A nanobody against a Brucella/Ochrobactrum thermonuclease family protein

A loop glycine, with no side chain in the way, offers its backbone directly to the nanobody studied here. It belongs to the target, a thermonuclease family protein from the Brucella/Ochrobactrum group, and shares the binding site with a largely nonpolar strand surface and with helices bearing arginines. Every structure and every effect on binding described here is computed, and none comes from a laboratory measurement.

Target sequence: MRETPSSSSFYAPSDAKTVTKPAKPSGSIAGRASVIDADTIEIHGQRIRIWGIDAPEGAQTCKDASGSEYRCGQIGSMKFASYLDEAQPIICAQRDVDRYSRIVASCVNTIGQDLATWLVRNGHALDWPMYSKGAYSRAQSEAKNRKAGIWQGTFVEPWEWRKLRKGAM

Starting nanobody: EVQLVESGGGLVQPGGSLRLSCAASGFTFDEFLMSWVRQAPGKGLEWIGRIFPSGPVLYNPSLQSLVTISRDNSKNTLYLQMNSLRAEDTATYYCARDLFFPGRASYWGQGTTVTVSS

Co-folded model of the target and the binder:
Amino acid sequence: MRETPSSSSFYAPSDAKTVTKPAKPSGSIAGRASVIDADTIEIHGQRIRIWGIDAPEGAQTCKDASGSEYRCGQIGSMKFASYLDEAQPIICAQRDVDRYSRIVASCVNTIGQDLATWLVRNGHALDWPMYSKGAYSRAQSEAKNRKAGIWQGTFVEPWEWRKLRKGAM
Amino acid sequence: EVQLVESGGGLVQPGGSLRLSCAASGFTFDEFLMSWVRQAPGKGLEWIGRIFPSGPVLYNPSLQSLVTISRDNSKNTLYLQMNSLRAEDTATYYCARDLFFPGRASYWGQGTTVTVSS
Repeated sequence: MRETPSSSSFYAPSDAKTVTKPAKPSGSIAGRASVIDADTIEIHGQRIRIWGIDAPEGAQTCKDASGSEYRCGQIGSMKFASYLDEAQPIICAQRDVDRYSRIVASCVNTIGQDLATWLVRNGHALDWPMYSKGAYSRAQSEAKNRKAGIWQGTFVEPWEWRKLRKGAM
Repeated sequence: EVQLVESGGGLVQPGGSLRLSCAASGFTFDEFLMSWVRQAPGKGLEWIGRIFPSGPVLYNPSLQSLVTISRDNSKNTLYLQMNSLRAEDTATYYCARDLFFPGRASYWGQGTTVTVSS
């Protein structure tokens, strides 16, 4: 890729100050994010549910390639936290507010990578077509083909797992 | 190698409309925030808006009523629809694989020139 037309002026820190930041767009939240679980983050005390995906719950287990159980919900959350720490801060575009006062949003890290896409492509969350209209289906196919994350073995979809845990919802 | 190629620019009369396209290759397009930016002759860069892979757009508020950004992830293509064009919209328009914070490396196309004139 060729540098920007103003690449020298774009990164020309003549006076030690970063020249301009875009005005904060309406409906956005930005800041350092902490991971609550593999589909939920927190920025400045605000919980944000990542739109269009669903991740194994924290108590959920999966089976690996040999059929052995492992804590796929906890592992996904740990991998997500490491991923975020490498590319903070996060910016999210709000889509909705759910009944639990969580913002439902699409989010990218400081290098512009989509968090939901990364989670699905690495097998830490599933595309949730009821909400996403298949937005992450390509990323999910790639995860399946590579046997990434939960695709290394078998698992119960998180939405079905929650039904099996009736009353804990 | 990351490539971004803008097209659709040209001469348009005031009040007219144009749709610009940006063909992307060399990276996983559906994974990245994409942006449109413009530069009028003799002026600095002005961001137009940013579009998330899943569709939401964060617009520059001063341009929001004049532009619509969209993307087709299956075609690795970014779009900018511009309406009710005025002479002040004369600029080179660039698509970019954007970084959230300025001053970091980003990938830009060569740009496509839009001239709004009678």

Residues are numbered sequentially along each chain, without an antibody numbering scheme. In the nanobody's first binding loop, CDR1, L33 forms a backbone hydrogen bond with that glycine, target G112, while binder D30 and E31 reach the helical arginines. CDR2 lies across the strands, and CDR3 meets target P89, I91, T110 and I111. This starting design is the first running best.

The first candidate is F32N. Of the two, the running best and this variant, the better predicted binder is the running best. Binder F32, in CDR1, rests against target Q113, whereas asparagine only grazes target G112 in a shifted pose. A small amide probably cannot replace the broad surface that the ring lays against this loop.

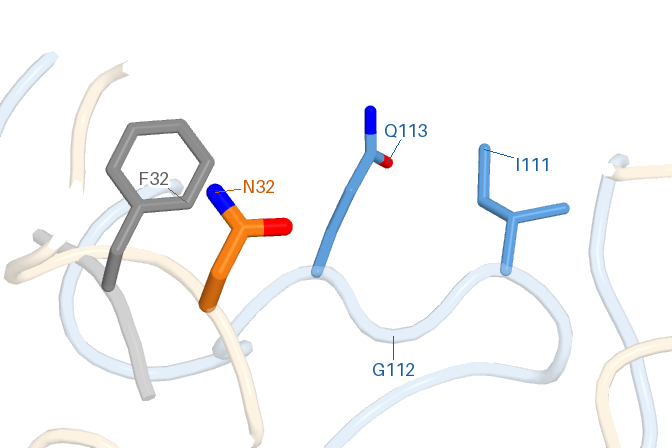
F32N beside target I111, G112 and Q113, with the old side chain in gray, the new one in orange and target residues in blue. The close-ups each come from a single predicted structure, whose polar contacts are dashed; the description keeps to bonds found in a majority of the models.

For F32T+F52W, predicted binding deteriorates sharply. Binder F52, in CDR2, ordinarily covers target I91, C92, A93, S106, C107 and V108, but the variant has no reliable pose. Threonine may supply too little surface and tryptophan too much bulk, although the pairing leaves their effects unseparated.

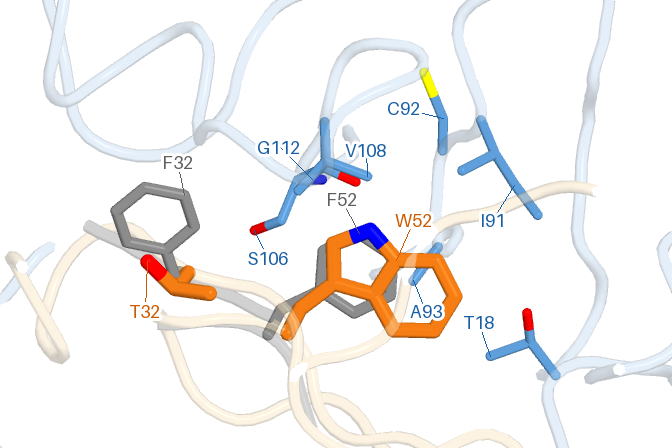
F32T+F52W, with target I91, C92, A93, S106, V108 and G112.

The E31K variant's modelled grip on the target is far looser than before. Binder E31 forms a salt bridge with target R121, hydrogen-bonds to target Q113, touches target T117 and pairs its backbone with that of target D114. With lysine there, the nanobody cannot be placed with confidence. The likely cause is the charge reversal, which turns attraction to the arginine into repulsion.

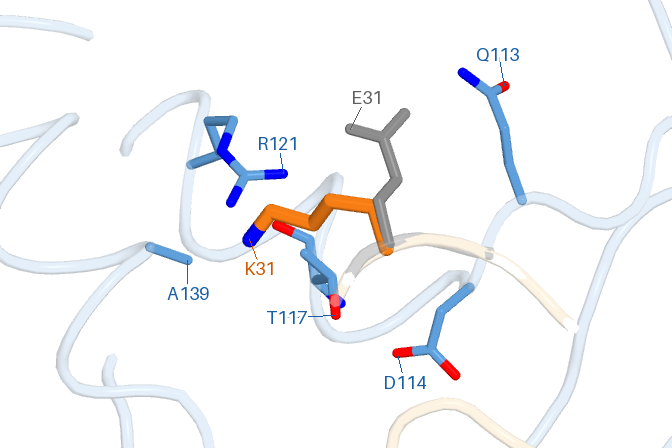
E31K laid onto the earlier design's pose, with target Q113, D114, T117 and R121.

Between the running best and P53R+F100I, the running best is expected to bind better. In CDR2, arginine keeps the proline's contact with target D114, reaches target Y136 and hydrogen-bonds to target T117 and the backbone of target A135. In CDR3, isoleucine retains target I91 but gives up the phenylalanine's contacts with target P89 and T110. The pose shifts, and binder L58 leaves target P25. The added hydrogen bonds apparently do not repay the disturbed packing.

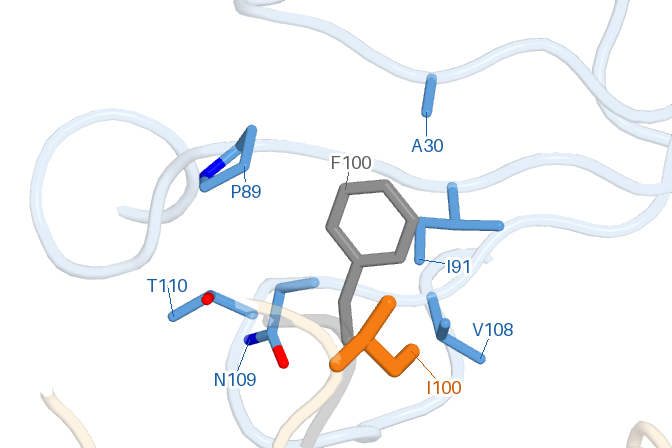
F100I, with target P89, I91, V108 and T110.

For G103L+S106Y, predicted binding stays about the same. Both of these binder CDR3 positions only brush the target's N-terminal stretch, before and after the change. The pose moves, but neither larger side chain finds a firm seat, which may explain the indifference. The changes are not kept.

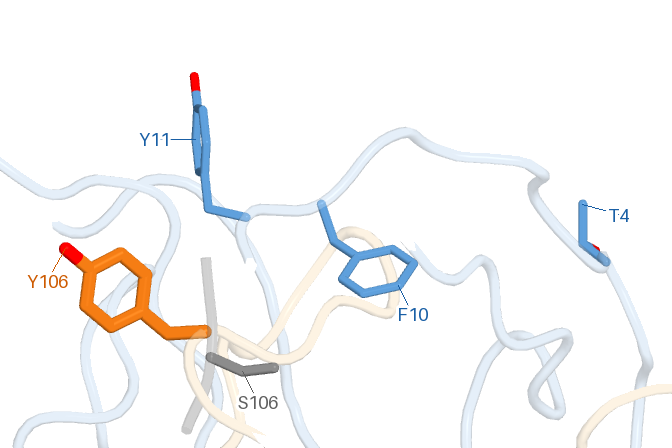
Binder change S106Y, with target T4, F10 and Y11.

The L33F+G55N variant's computed grip is looser than before. Binder F33 preserves the leucine's packing against target V108 and G112 and its backbone hydrogen bond. Binder G55, in CDR2, skims target R95, while asparagine makes no lasting contact. The visible cost lies elsewhere: in the shifted pose, binder F52 loses target I91 and C92. Added bulk at either position could be responsible.

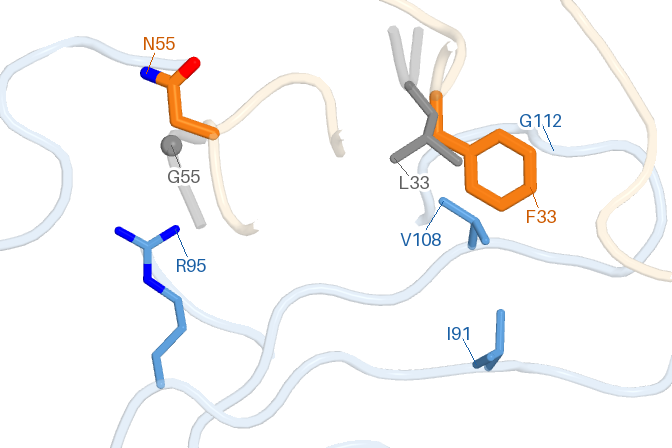
L33F+G55N, with target I91, R95, V108 and G112.

Of the running best and the P102D variant, the better predicted binder is the variant. Binder P102, in CDR3, lightly touches target K21 and P22, and aspartate has no steady partner, so direct contacts do not explain the gain. The pose shifts, bringing binder D98 against target I111 and binder F101 against target A30, perhaps because the loop settles differently without proline. This candidate becomes the running best.

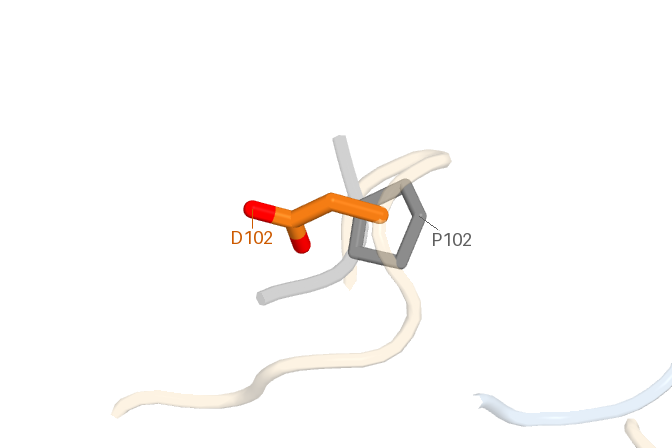
P102D, with the old binder laid onto the new pose and no target residue near enough to be drawn.

For F32Y+F101G, binding is predicted to deteriorate. Tyrosine keeps the ring's contacts with target G112 and Q113 and adds a hydrogen bond to the latter. Glycine, however, surrenders the packing of binder F101 against target A30 and I91, and binder D98 parts from target I111. The losses in CDR3 are a plausible cause, but the tyrosine is not tested alone.

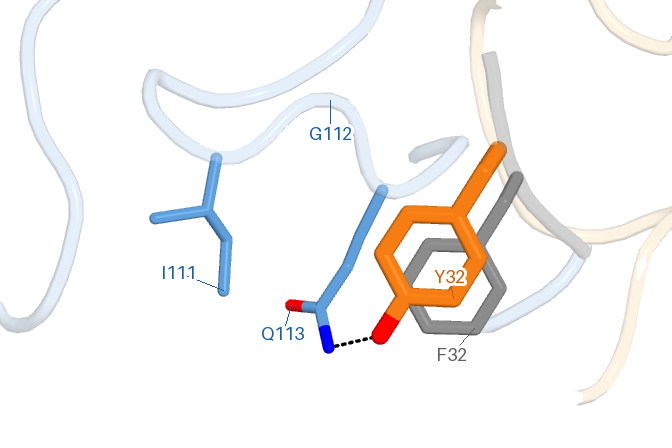
F32Y, with target I111, G112 and Q113.

The D30G+R50Q variant's predicted grip is tighter than before. Glycine gives up the salt bridge from binder D30 to target R138. In CDR2, binder R50 scarcely reaches target I91, whereas glutamine hydrogen-bonds to target K21. Binder L99 also meets that lysine, and binder P53 gains target V108. A neutral amide should suit a neighbouring lysine better than another positive charge does, though the credit belongs to the pair. Both changes are carried forward.

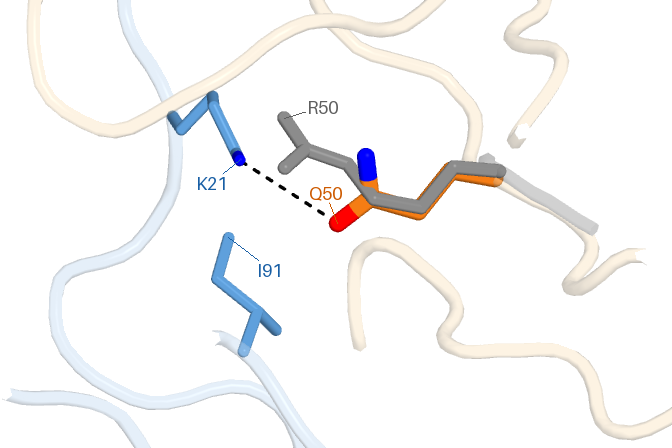
R50Q, with target K21 and I91.

Between the running best and P56Y+D102P, the variant is expected to bind better. Binder P56, in CDR2, lies against target R95 and S106. Tyrosine keeps the arginine contact and adds a hydrogen bond to the backbone of target Q94, a bond that proline has no donor to make. The restored binder P102 has no stable contact. As the pose adjusts, binder S54 gains target Y136, and binder E31 trades packing against target T117 for target R121. The tyrosine is the likelier contributor, since proline at binder position 102 fares worse than aspartate in the earlier comparison. This candidate becomes the running best.

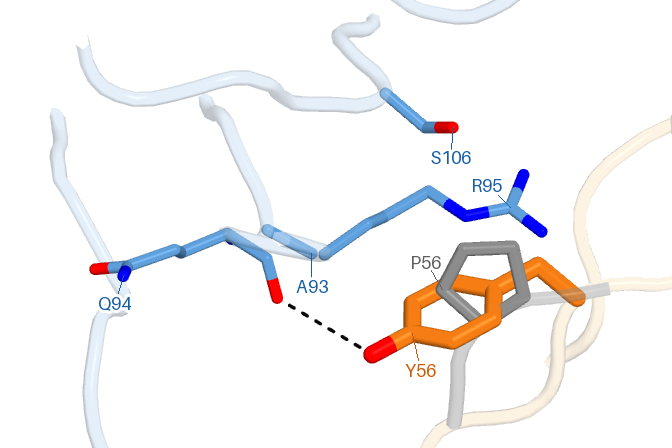
P56Y, with target A93, Q94, R95 and S106.

For F32I+Y107D, computed binding deteriorates greatly. Binder F32 now spans target I111, G112 and Q113, and isoleucine holds only the glutamine. Binder position 107, in CDR3, has no steady contact as either residue. The pose shifts, and packing is lost between binder E31 and target R121 and between binder F100 and target V19. A branched side chain seems a poor substitute for the flat ring, although the new charge may also matter.

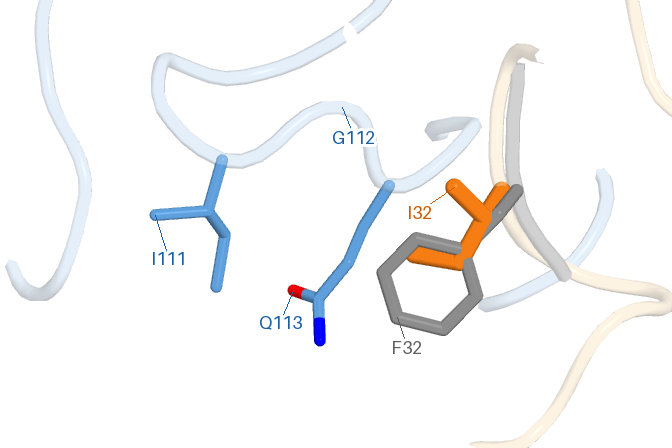
F32I, with target I111, G112 and Q113.

The R104S variant's modelled grip is about as tight as before. Binder R104, in CDR3, packs against target T110 and hydrogen-bonds to it, while serine hardly reaches it. That contact appears to contribute little, perhaps because water serves these polar groups equally well. The running best stands.

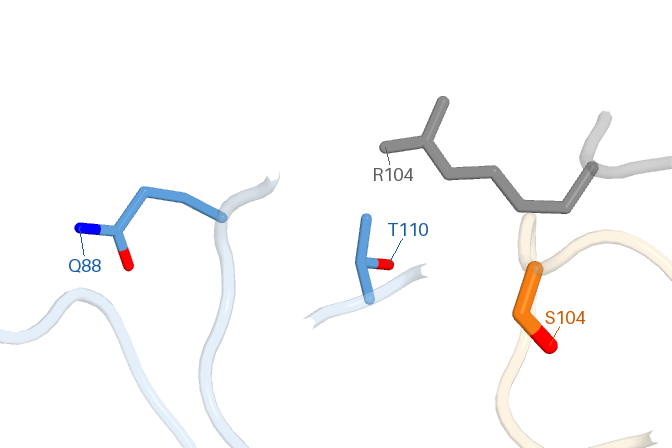
R104S, with target Q88 and T110.

Of the running best and Y56L+F101L, neither is clearly the better predicted binder. Binder L56 still lies against target R95 but lacks the hydrogen bond to target Q94, and binder L101 only skims target I91, where phenylalanine packs. Nonpolar bulk may be enough at these positions. The changes are not adopted.

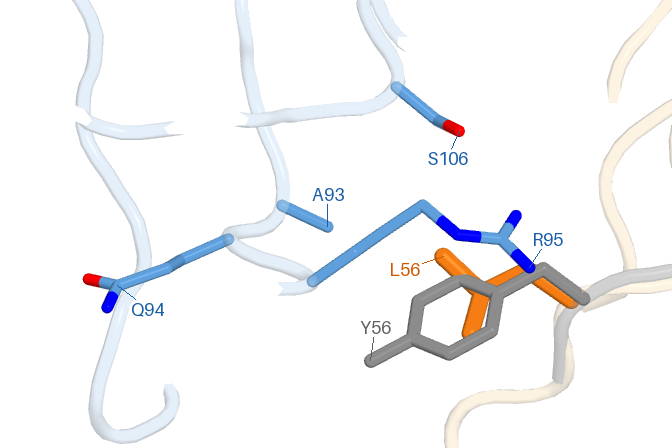
Y56L, with target A93, Q94, R95 and S106.

For S54K+F100Y, binding is expected to deteriorate severely. Binder S54, in CDR2, hydrogen-bonds to target R95 and touches target Y136, while binder F100 now rests on target V19 and K21. The variant yields no trustworthy pose. A long, positive lysine beside the arginine is a reasonable suspect, but the tyrosine's hydroxyl cannot be excluded.

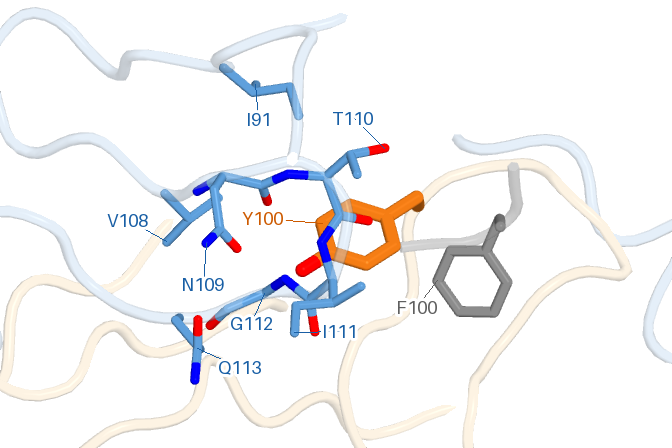
F100Y laid onto the earlier design's pose, with target I91, V108, T110 and I111.

The F52V+S106Y variant's predicted grip is much looser than before. Binder F52 covers target A93, S106, C107 and V108, of which valine keeps only the serine, and the pose shifts. Binder position 106 makes no steady contact either way. Since S106Y is tolerated in an earlier pair, the missing ring over the strands is the probable cause.

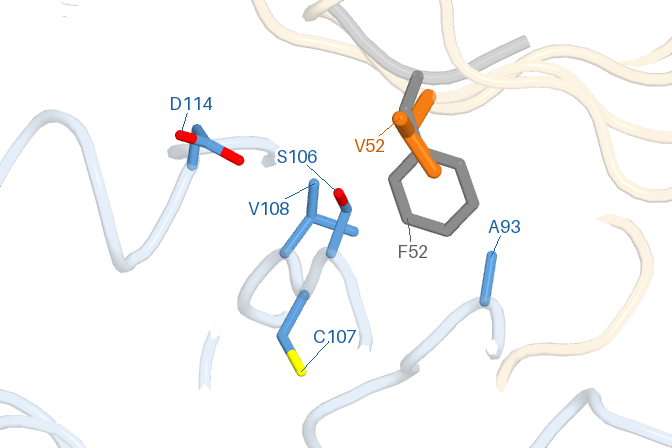
F52V, with target A93, S106, C107 and V108.

Between the running best and F32T, the running best is by far the better predicted binder. The ring of binder F32 lies along target I111, G112 and Q113, and with threonine no dependable pose emerges. Here the change stands alone, so the loss traces to this position, probably to the missing aromatic surface.

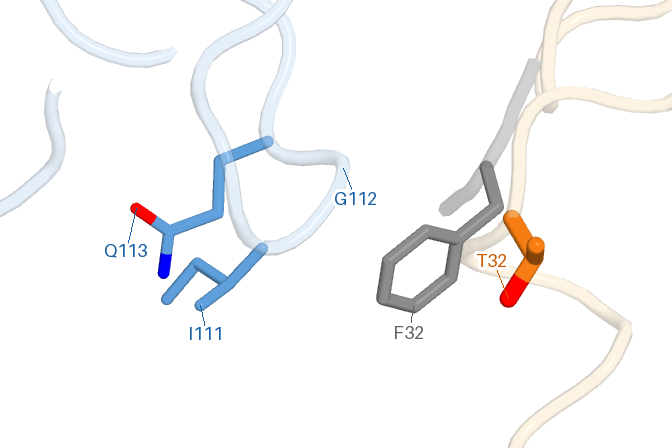
F32T, with target I111, G112 and Q113.

The best design overall is the running best established by P56Y+D102P. It differs from the start by D30G+R50Q+P56Y, has a confidently modelled interface and is predicted to bind far better.

Final nanobody: EVQLVESGGGLVQPGGSLRLSCAASGFTFGEFLMSWVRQAPGKGLEWIGQIFPSGYVLYNPSLQSLVTISRDNSKNTLYLQMNSLRAEDTATYYCARDLFFPGRASYWGQGTTVTVSS

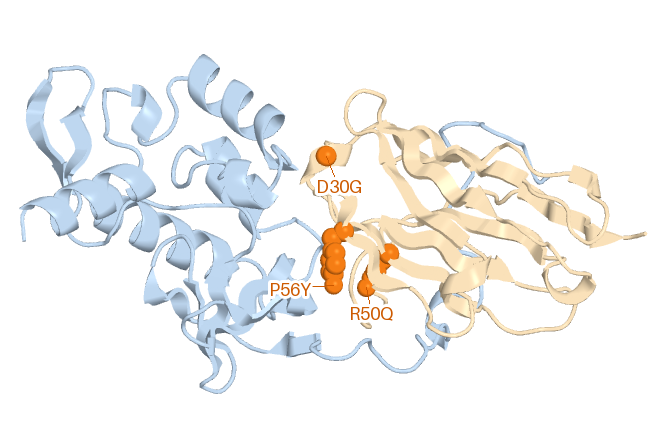
The whole final complex, with the target in pale blue, the binder in pale orange and side chains that differ from the start as orange spheres.

The predictions favor a binder built around phenylalanine at position 32, lying along the loop that holds target G112, and at position 52, covering the strands near target A93 and V108. They favor glutamate at binder position 31, facing target R121, and the best design keeps the backbone hydrogen bonds from binder E31 and L33 to target D114 and G112. On the evidence of paired changes, they also favor glutamine at binder position 50 near target K21, a small polar residue at 54 and tyrosine or leucine at 56 beside target R95, and nonpolar bulk at 100 and 101. The salt bridge from binder D30 and the hydrogen bond from binder R104 appear dispensable. The changes to avoid are small or branched replacements for the rings at binder positions 32 and 52, a positive charge at 31, and probably positive charges at 53 and 54 as well.